The target is a DUF2551 domain-containing protein from Euryarchaeota.

Target sequence: MRSPHEIKAVIEGRLRMYLSRDQTGVRHAMLKLFLKIKTLTIAKICELLNRRFKISYHSVAAMVGIIASRIGILHVMKNKEGTHSVYQIKEQYADLVAGIVGAV

Starting binder sequence: DDEEDEEFALGFIFGIVQYVGNEEASSSSLSPASRRLIRRFSRKYQRLLSRGISLDRRIRRELLREFRREAPRDLRELYRRTKREYRRFLRAQ

Folding the sequences together gives this model.
């Protein structure tokens, strides 16, 4: 049995652990992109991260996959044309993510 | 560590499913068998994510077991290469 409070506490713990291991700043930078830009594709995330980091498209895809599947803070949707996936922070967790990212 | 390896494996499967299944299926260098597996996983994985905050532990393990059992050689090679880059990138930074 999991209440909404218990779920949010689990997600908070996952976020803190994820960011505690961010020695390069790439994990902070990725979460900040999701806070600034409502919907993102993996291609766009890769473009924006490569302004500061040298990271392959497949590694970015894996990172987004971890955030979506392990942390559990992303909606996965299709664009209007149905041609590719777009990603968005779940609204109920946006303030939590902003608080944790800003505190570090 | 086993938890971090599981985490990466799920992230890789999720990411490659979205990339190859949606954006580059026709231009992919992956074999037809790999593309078929990815499309099947796309249907399963996307639906499972839309159901909750995180994947159920039992479902996650079943998905990983299925991937390990069925992934063709070319997909396994891509997985290993991506994992090495991911780990090296995080350490080197």
């Amino acid at each position: 049995m999991r209440s909404p409070h218990e779920i949010k506490a689990v997600i908070e713990g996952r976020l803190r652990m994820y960011l505690s291991r961010d020695q390069t700043g790439v994990r902070h930078a990725m979460l900040k992109l999701f806070l600034k830009i409502k919907t993102l594709t993996i291609a766009k995330i890769c473009e924006l991260l490569n302004r500061r980091f040298k990271i392959s498209y497949h590694s970015v895809a894996a990172m987004v996959g971890i955030i979506a599947s392990r942390i559990g803070i992303l909606h996965v949707m299709k664009n209007k044309e149905g041609t590719h996936s777009v990603y968005q922070i779940k609204e109920q967790y946006a303030d939590l993510v902003a608080g944790i990212v800003g505190a570090v | 560590d086993d938890e971090e390896d599981e985490e990466f494996a799920l992230g890789f499967i999720f990411g490659i499913v979205q990339y190859v299944g949606n954006e580059e299926a026709s231009s992919s260098s992956l074999s037809p068998a790999s593309r078929r597996l990815i499309r099947r996983f796309s249907r399963k994985y996307q639906r499972l994510l839309s159901r909750g905050i995180s994947l159920d532990r039992r479902i996650r393990r079943e998905l990983l077991r299925e991937f390990r059992r069925e992934a063709p050689r070319d997909l396994r090679e891509l997985y290993r290469r991506t994992k090495r880059e991911y780990r090296r990138f995080l350490r080197a930074q």

All structures and outcomes here are computed predictions, untested by experiment.

## Design 1

Q: In the binder's first helix, F14 rests on target G65, A68 and V76, while G15 grazes target I42 and A61. What does F14Y/G15L do?

A: It scores below the start, which remains the parent sequence until a design outscores it. Y14 trades target V76 for S69, and L15 presses on target A61. Binder N22 and E85 lose contacts, although binder Y86 gains one. The added bulk may shift the helix, but this design cannot separate the changes.

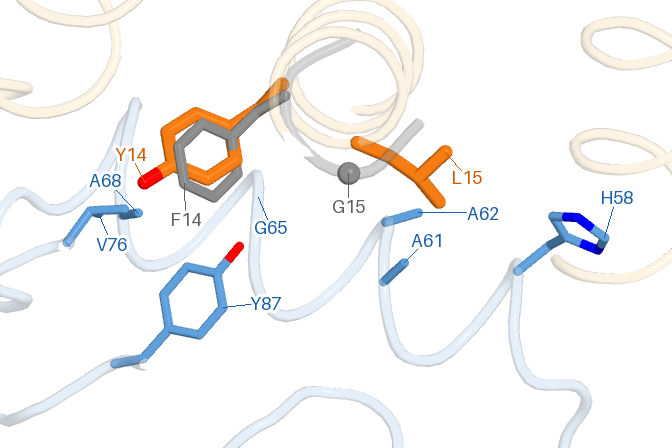
F14Y/G15L near target A61, G65, A68 and V76, with old side chains gray, new ones orange and target residues blue. The close-ups each come from a single predicted structure, whose polar contacts are dashed; some don't hold up in repeat predictions, and the text doesn't count them.

## Design 2

Q: Binder E4 lies against target R21 and forms a salt bridge with it. How does E4H fare?

A: The modelled interaction gets weaker. H4 hardly reaches R21, and binder E85 and Y86 lose hydrogen bonds to target S59 and R27. A mostly neutral histidine probably cannot replace glutamate's attraction to arginine.

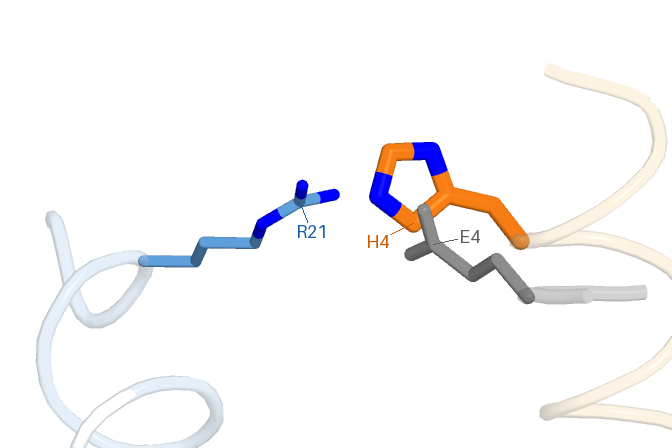
E4H beside target R21.

## Design 3

Q: L90, in the binder's fifth helix, leans on target R27. What happens with L90F?

A: The change is predicted to be tolerated, without benefit, so it is not kept. F90 touches target R21 as well as R27, and binder E85 and F89 add contacts with target I55 and T24. The site seems to have room for a ring without needing one.

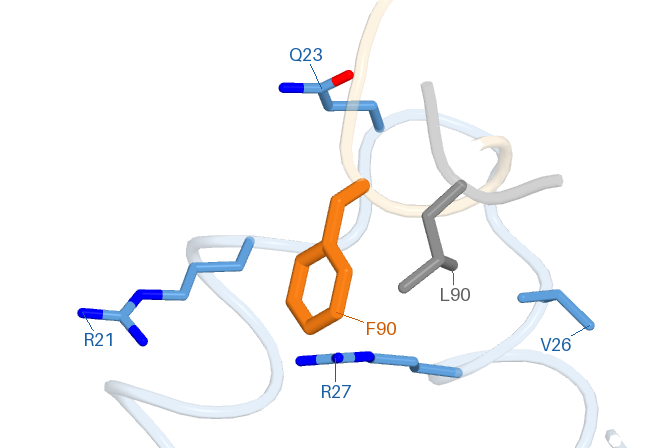
L90F with target R21, Q23, V26 and R27.

## Design 4

Q: Binder E23 sits in a loop and has no consistent target partner. Does E23L matter?

A: It scores level with the parent sequence. L23 only brushes target T83 and H84, probably burying too little of its nonpolar surface to help.

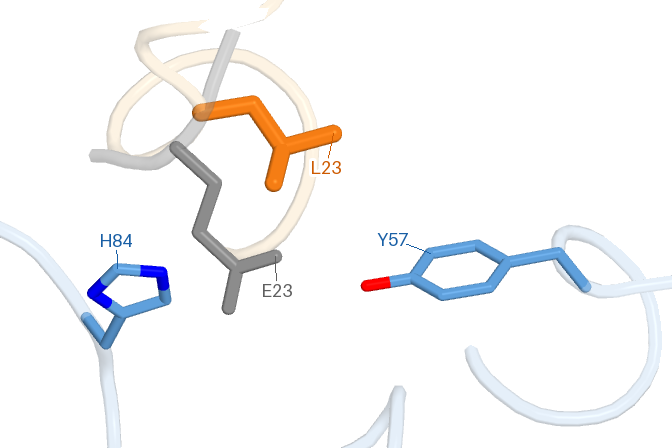
E23L with target Y57 and H84.

## Design 5

Q: G11, in the binder's first helix, lightly touches target A61, A62, G65, I66 and S69. What follows from G11P?

A: The change is predicted to be damaging. The binder can no longer be placed reliably, so its contacts are unknown. Proline lacks the backbone amide hydrogen that a helix uses, and its ring may also crowd the target.

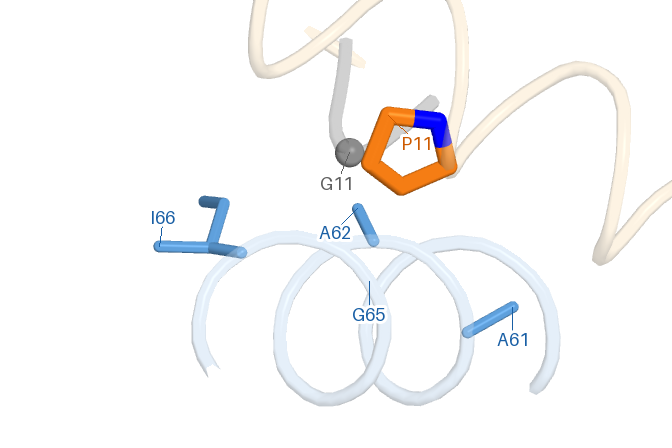
G11P with target A61, A62, G65 and I66.

## Design 6

Q: What about G11I, at the same binder glycine skimming the target helix from A61 to S69?

A: It scores far below the parent sequence, again without a dependable binding arrangement. Since isoleucine keeps the amide hydrogen, crowding is the likelier shared explanation. Glycine's faint contacts may mark a place where the helices approach too closely for a sizeable side chain.

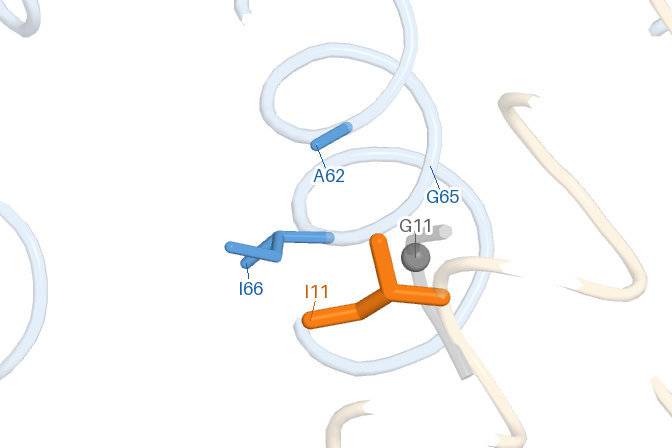
G11I with target A62, G65 and I66.

## Design 7

Q: Binder E3, in the first helix, forms a salt bridge with target R70, while binder loop residue G52 makes no lasting contact. What is the effect of E3Q/G52Y?

A: The modelled interaction is essentially unchanged. Q3 only grazes R70, and Y52 finds no regular partner, suggesting that this salt bridge is dispensable.

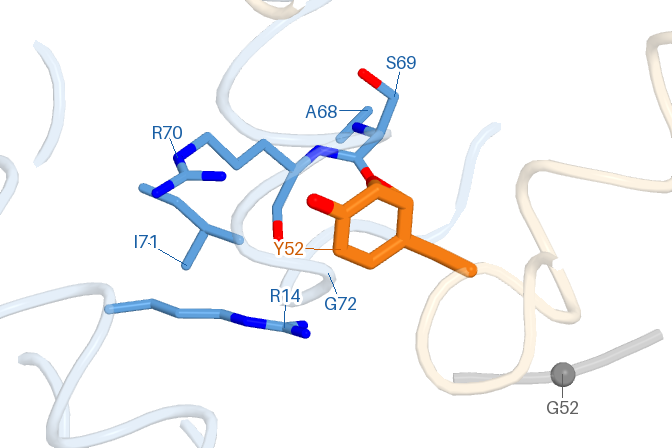
G52Y, with the old binder overlaid on the new pose, near target R14, S69, R70 and I71.

## Design 8

Q: Q46, in the binder's third helix, just reaches target K78, and binder loop residue I53 brushes target A68 and K90. How does Q46E/I53N compare?

A: It scores about the same as the parent sequence. Neither new residue holds a target contact, and binder Q18 stops resting on target S85. Both changed positions appear peripheral.

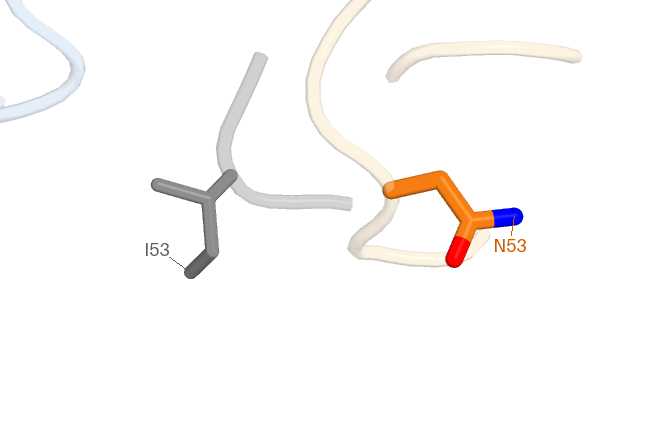
I53N, with the old binder overlaid on the new pose and no target residue near enough to draw.

## Design 9

Q: Binder F14 covers target G65, A68 and V76, and T82, in the binder's fifth helix, sits against target H58. What does F14M/T82Y do?

A: The modelled interaction gets weaker, and the binder's placement becomes uncertain. Methionine gives up a flat aromatic face, while tyrosine may overfill the space beside H58. Either or both could be responsible.

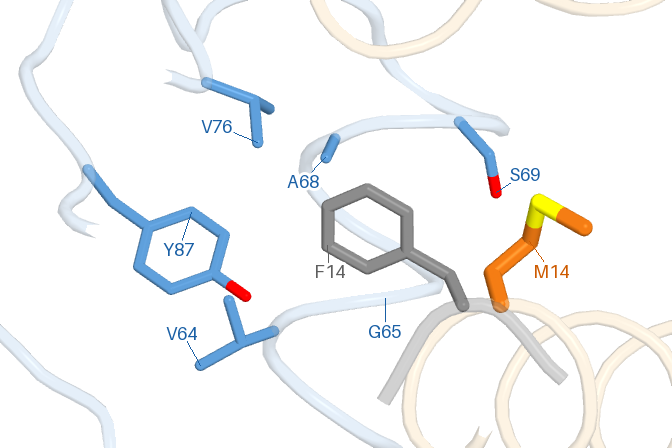
F14M with target G65, A68, V76 and Y87.

## Design 10

Q: R60, in the binder's fourth helix, holds its positive charge close to that of target R70. What comes of R60H?

A: It is predicted to be tolerated, with no gain. H60 has no persistent target contact, binder Y19 picks up target I42, and binder E7 loses its salt bridge to target R70. That loss may offset any relief from repulsion.

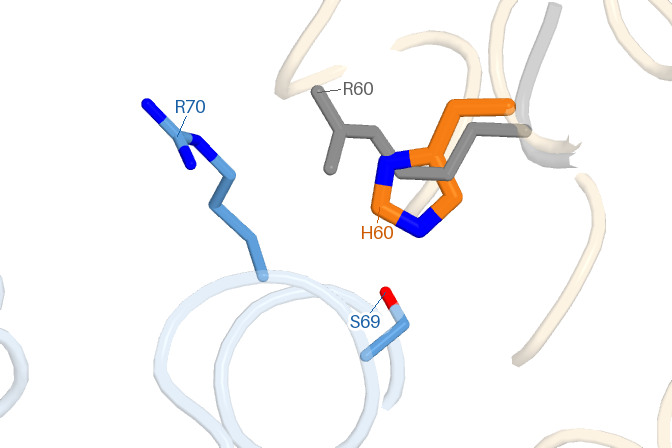
R60H with target S69 and R70.

## Design 11

Q: Binder F14 lies on target G65, A68 and V76, and binder loop residue S54 hydrogen-bonds to target R14. Where does F14Y/S54D land?

A: It scores level with the parent sequence. Y14 keeps the old contacts and adds target S69, while D54 scarcely meets R14 despite their opposite charges. Tyrosine thus seems acceptable here, making G15L the likelier cause of the drop in Design 1.

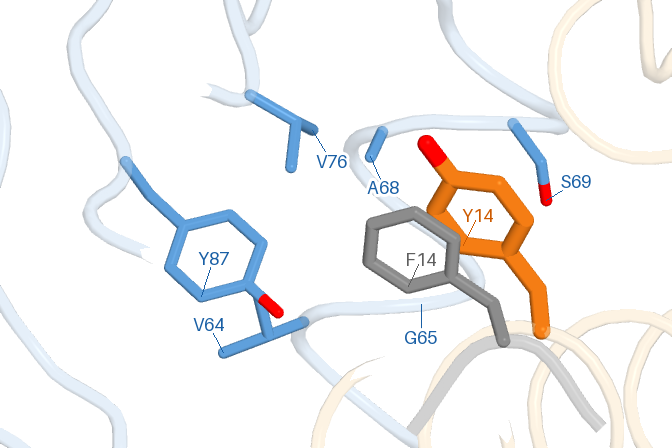
F14Y with target G65, A68, S69 and V76.

## Design 12

Q: E7, in the binder's first helix, contacts target I66 and R70, forming a salt bridge with the latter. How does E7F fare?

A: The modelled interaction holds steady. F7 lies against target S69 and R70, binder E4 gains a salt bridge to target R27, and binder R60 no longer sits close to R70. These adjustments may compensate for the missing charge pair.

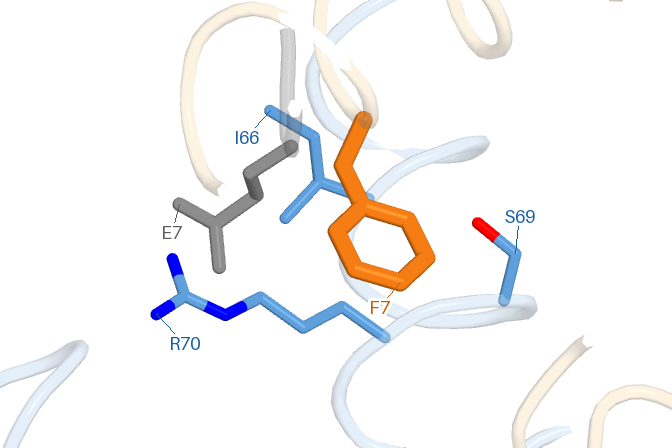
E7F with target I66, S69 and R70.

## Design 13

Q: Binder loop residue N22 touches target H84, and F89, in the binder's fifth helix, nestles among target V26, F53, K54 and I55. What happens with N22R/F89Q?

A: The pair is predicted to be tolerated but no better. R22 still touches H84, while Q89 keeps I55 and hydrogen-bonds to the backbone of K54. The aromatic ring may matter less than its broad contacts suggest.

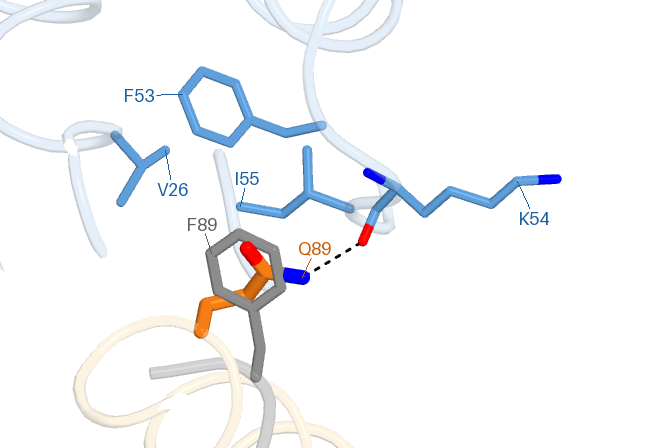
F89Q with target V26, F53, K54 and I55.

## Design 14

Q: Binder T82 rests on target H58, and the binder's last residue, Q93, on target T24. What is the result of T82D/Q93H?

A: It scores far below the parent sequence, and no trustworthy complex emerges. Burying aspartate's charge beside H58 could be costly, and aspartate is also a poor helix former, but a contribution from Q93H cannot be excluded.

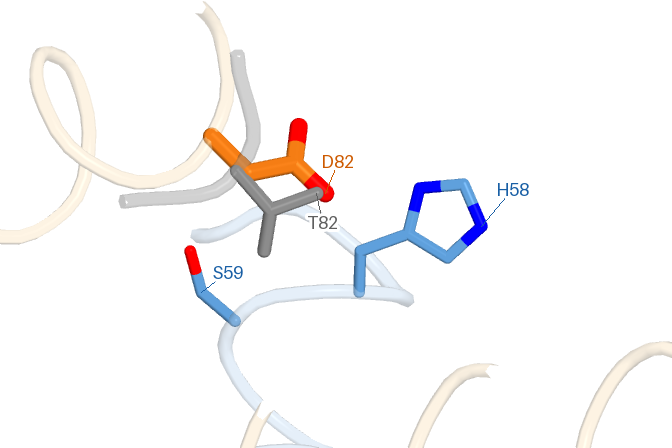
T82D with target H58 and S59.

## Design 15

Q: What does T82E do alone, replacing the binder threonine that meets target H58?

A: It is predicted to be severely damaging, leaving the binder without a well-defined position. Designs with tyrosine, aspartate or glutamate here have all fallen behind, which suggests a snug site suited to a small, uncharged side chain.

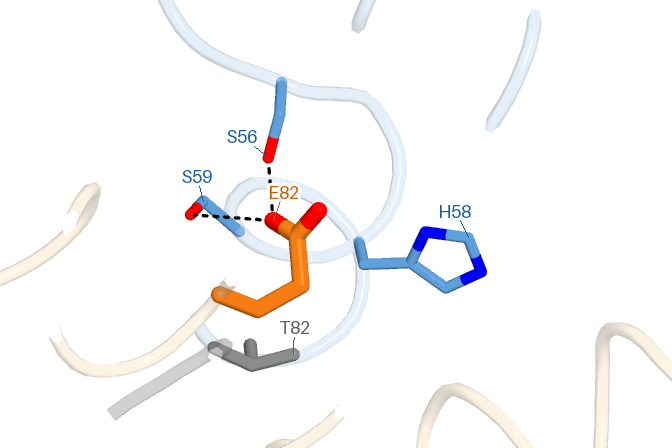
T82E with target S56, H58 and S59.

## Design 16

Q: Binder E3 pairs with the charge of target R70, and binder G11 skims target A61, A62, G65, I66 and S69. How does E3Y/G11Y turn out?

A: The modelled interaction gets much weaker, with no reliable geometry to inspect. G11Y is the likelier cause, since the other replacements of this glycine also scored lower, whereas Design 7 gave up E3 without evident cost.

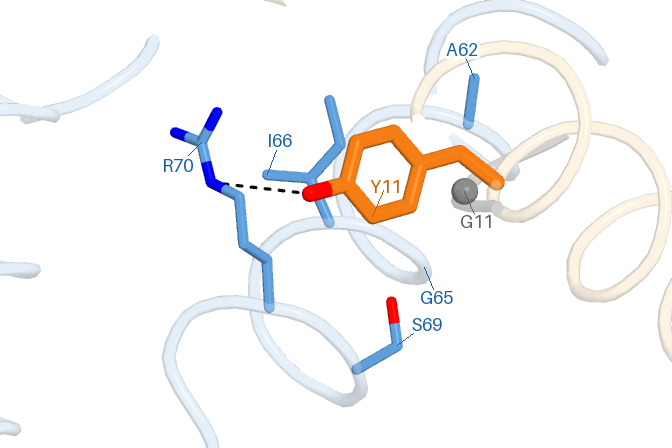
G11Y with target A62, G65, I66, S69 and R70.

## Design 17

Q: Binder F89 sits against target V26, F53, K54 and I55. What follows from F89L?

A: The change is predicted to be advantageous, and this design becomes the parent sequence. L89 keeps I55 and makes a backbone hydrogen bond to target T24. Binder A92 adds one to target Q23, and binder E85 gains contact with I55, although binder Q18 loses its packing against target S85. The smaller nonpolar side chain may let the end of the helix settle closer to the target loop.

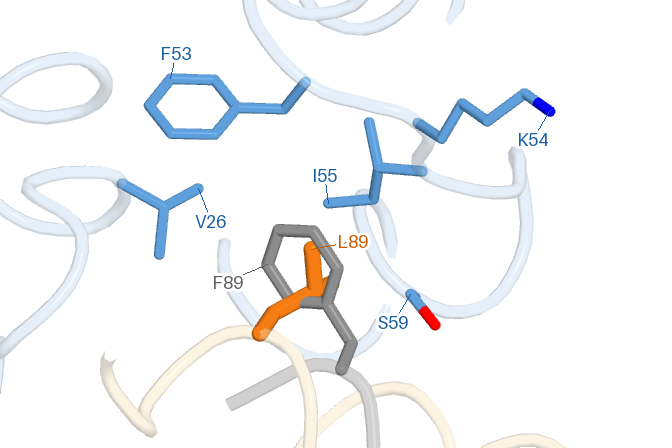
F89L with target V26, F53, K54, I55 and S59.

## Design 18

Q: In the binder's first helix, L10 has no regular target partner, while Y19 now lies on target Y57 and H58. What does L10E/Y19A do?

A: It scores above the parent sequence, and both changes are carried forward with F89L. E10 forms a salt bridge with target R70, and A19 keeps Y57. Binder F12, F14 and I16 gain packing against target A62, V76 and H58, respectively. The new charge pair may anchor the helix, or shedding the tyrosine ring may let it lie closer, but neither change is tested alone.

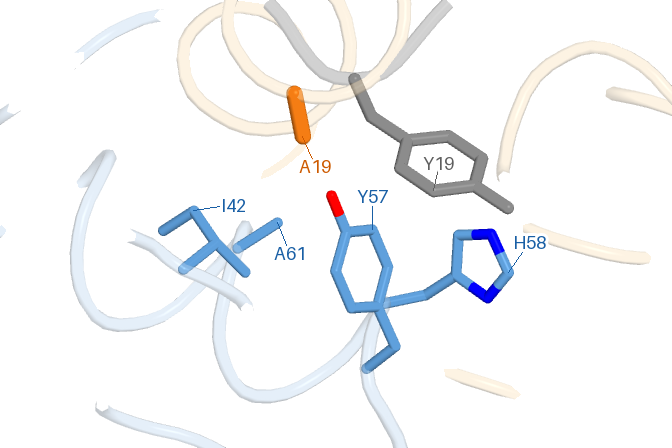
Y19A with target I42, Y57, H58 and A61.

## Design 19

Q: Binder N22 now grazes target K78 and T83, while binder L90 leans on target R27 and shares a backbone hydrogen bond with target Q23. How does N22Y/L90A compare?

A: It scores below the parent sequence and is dropped. Y22 hydrogen-bonds to K78 and lies against target K78, T83 and H84. A90 keeps the backbone bond but leaves R27, while binder E7 loses a salt bridge to R27 and binder A92 its bond to Q23. Losses around the shortened side chain may outweigh the tyrosine's gains, though the changes are not separated.

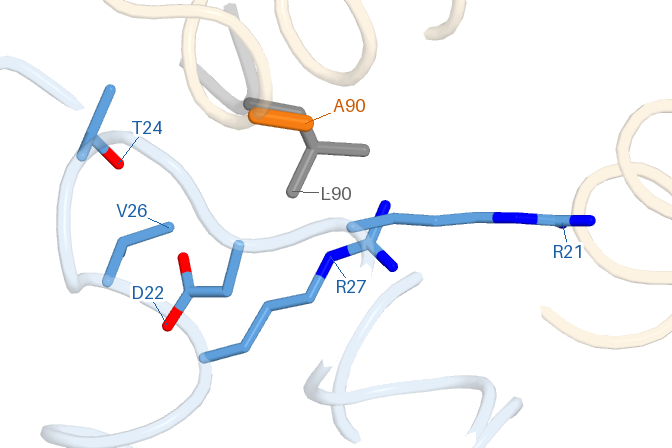
L90A with target R21, T24, V26 and R27.

## What the predictions favor

The best overall is Design 18, which carries L10E/Y19A/F89L, scores far above the start and has a confidently predicted interface.

Final binder sequence: DDEEDEEFAEGFIFGIVQAVGNEEASSSSLSPASRRLIRRFSRKYQRLLSRGISLDRRIRRELLREFRREAPRDLRELYRRTKREYRRLLRAQ

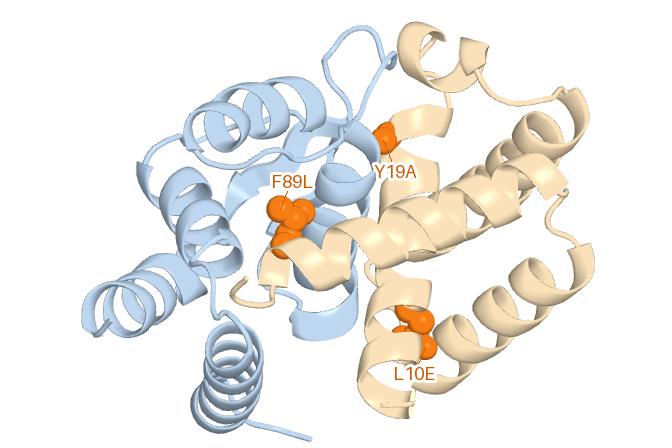
The final complex, with the target pale blue, the binder pale orange and the side chains of L10E/Y19A/F89L as orange spheres.

The predictions favor a binder that lays its first and fifth helices closely against the target. On the first helix, they favor glycine at 11 and probably 15, surrounded by nonpolar side chains: F8 and F12 on target A62, an aromatic ring at 14 over target G65, A68 and V76, and I16 on target H58. Acidic side chains meet the target's arginines. Binder E4, facing target R21, appears harder to replace than binder E3 or E7, and binder E10, facing target R70, is favored in combination with a small residue at 19.

On the binder's fifth helix, the preference is for compact, uncharged T82 beside target H58, leucine at 89 against target I55, and probably a large nonpolar residue at 90 on target R27. Binder E85 hydrogen-bonds to target S56 and S59, and binder Y86 bonds to target R27 while covering target M63 and I66, though neither is varied here.

The predictions argue against bulk or proline at binder position 11, negative charge at 82 and loss of the acid at 4. Less certainly, they disfavor bulk at 15 or 82 and trimming 90 to alanine. Changes in the binder's loops bring no predicted gain, and added contacts alone do not ensure a stronger modelled interaction.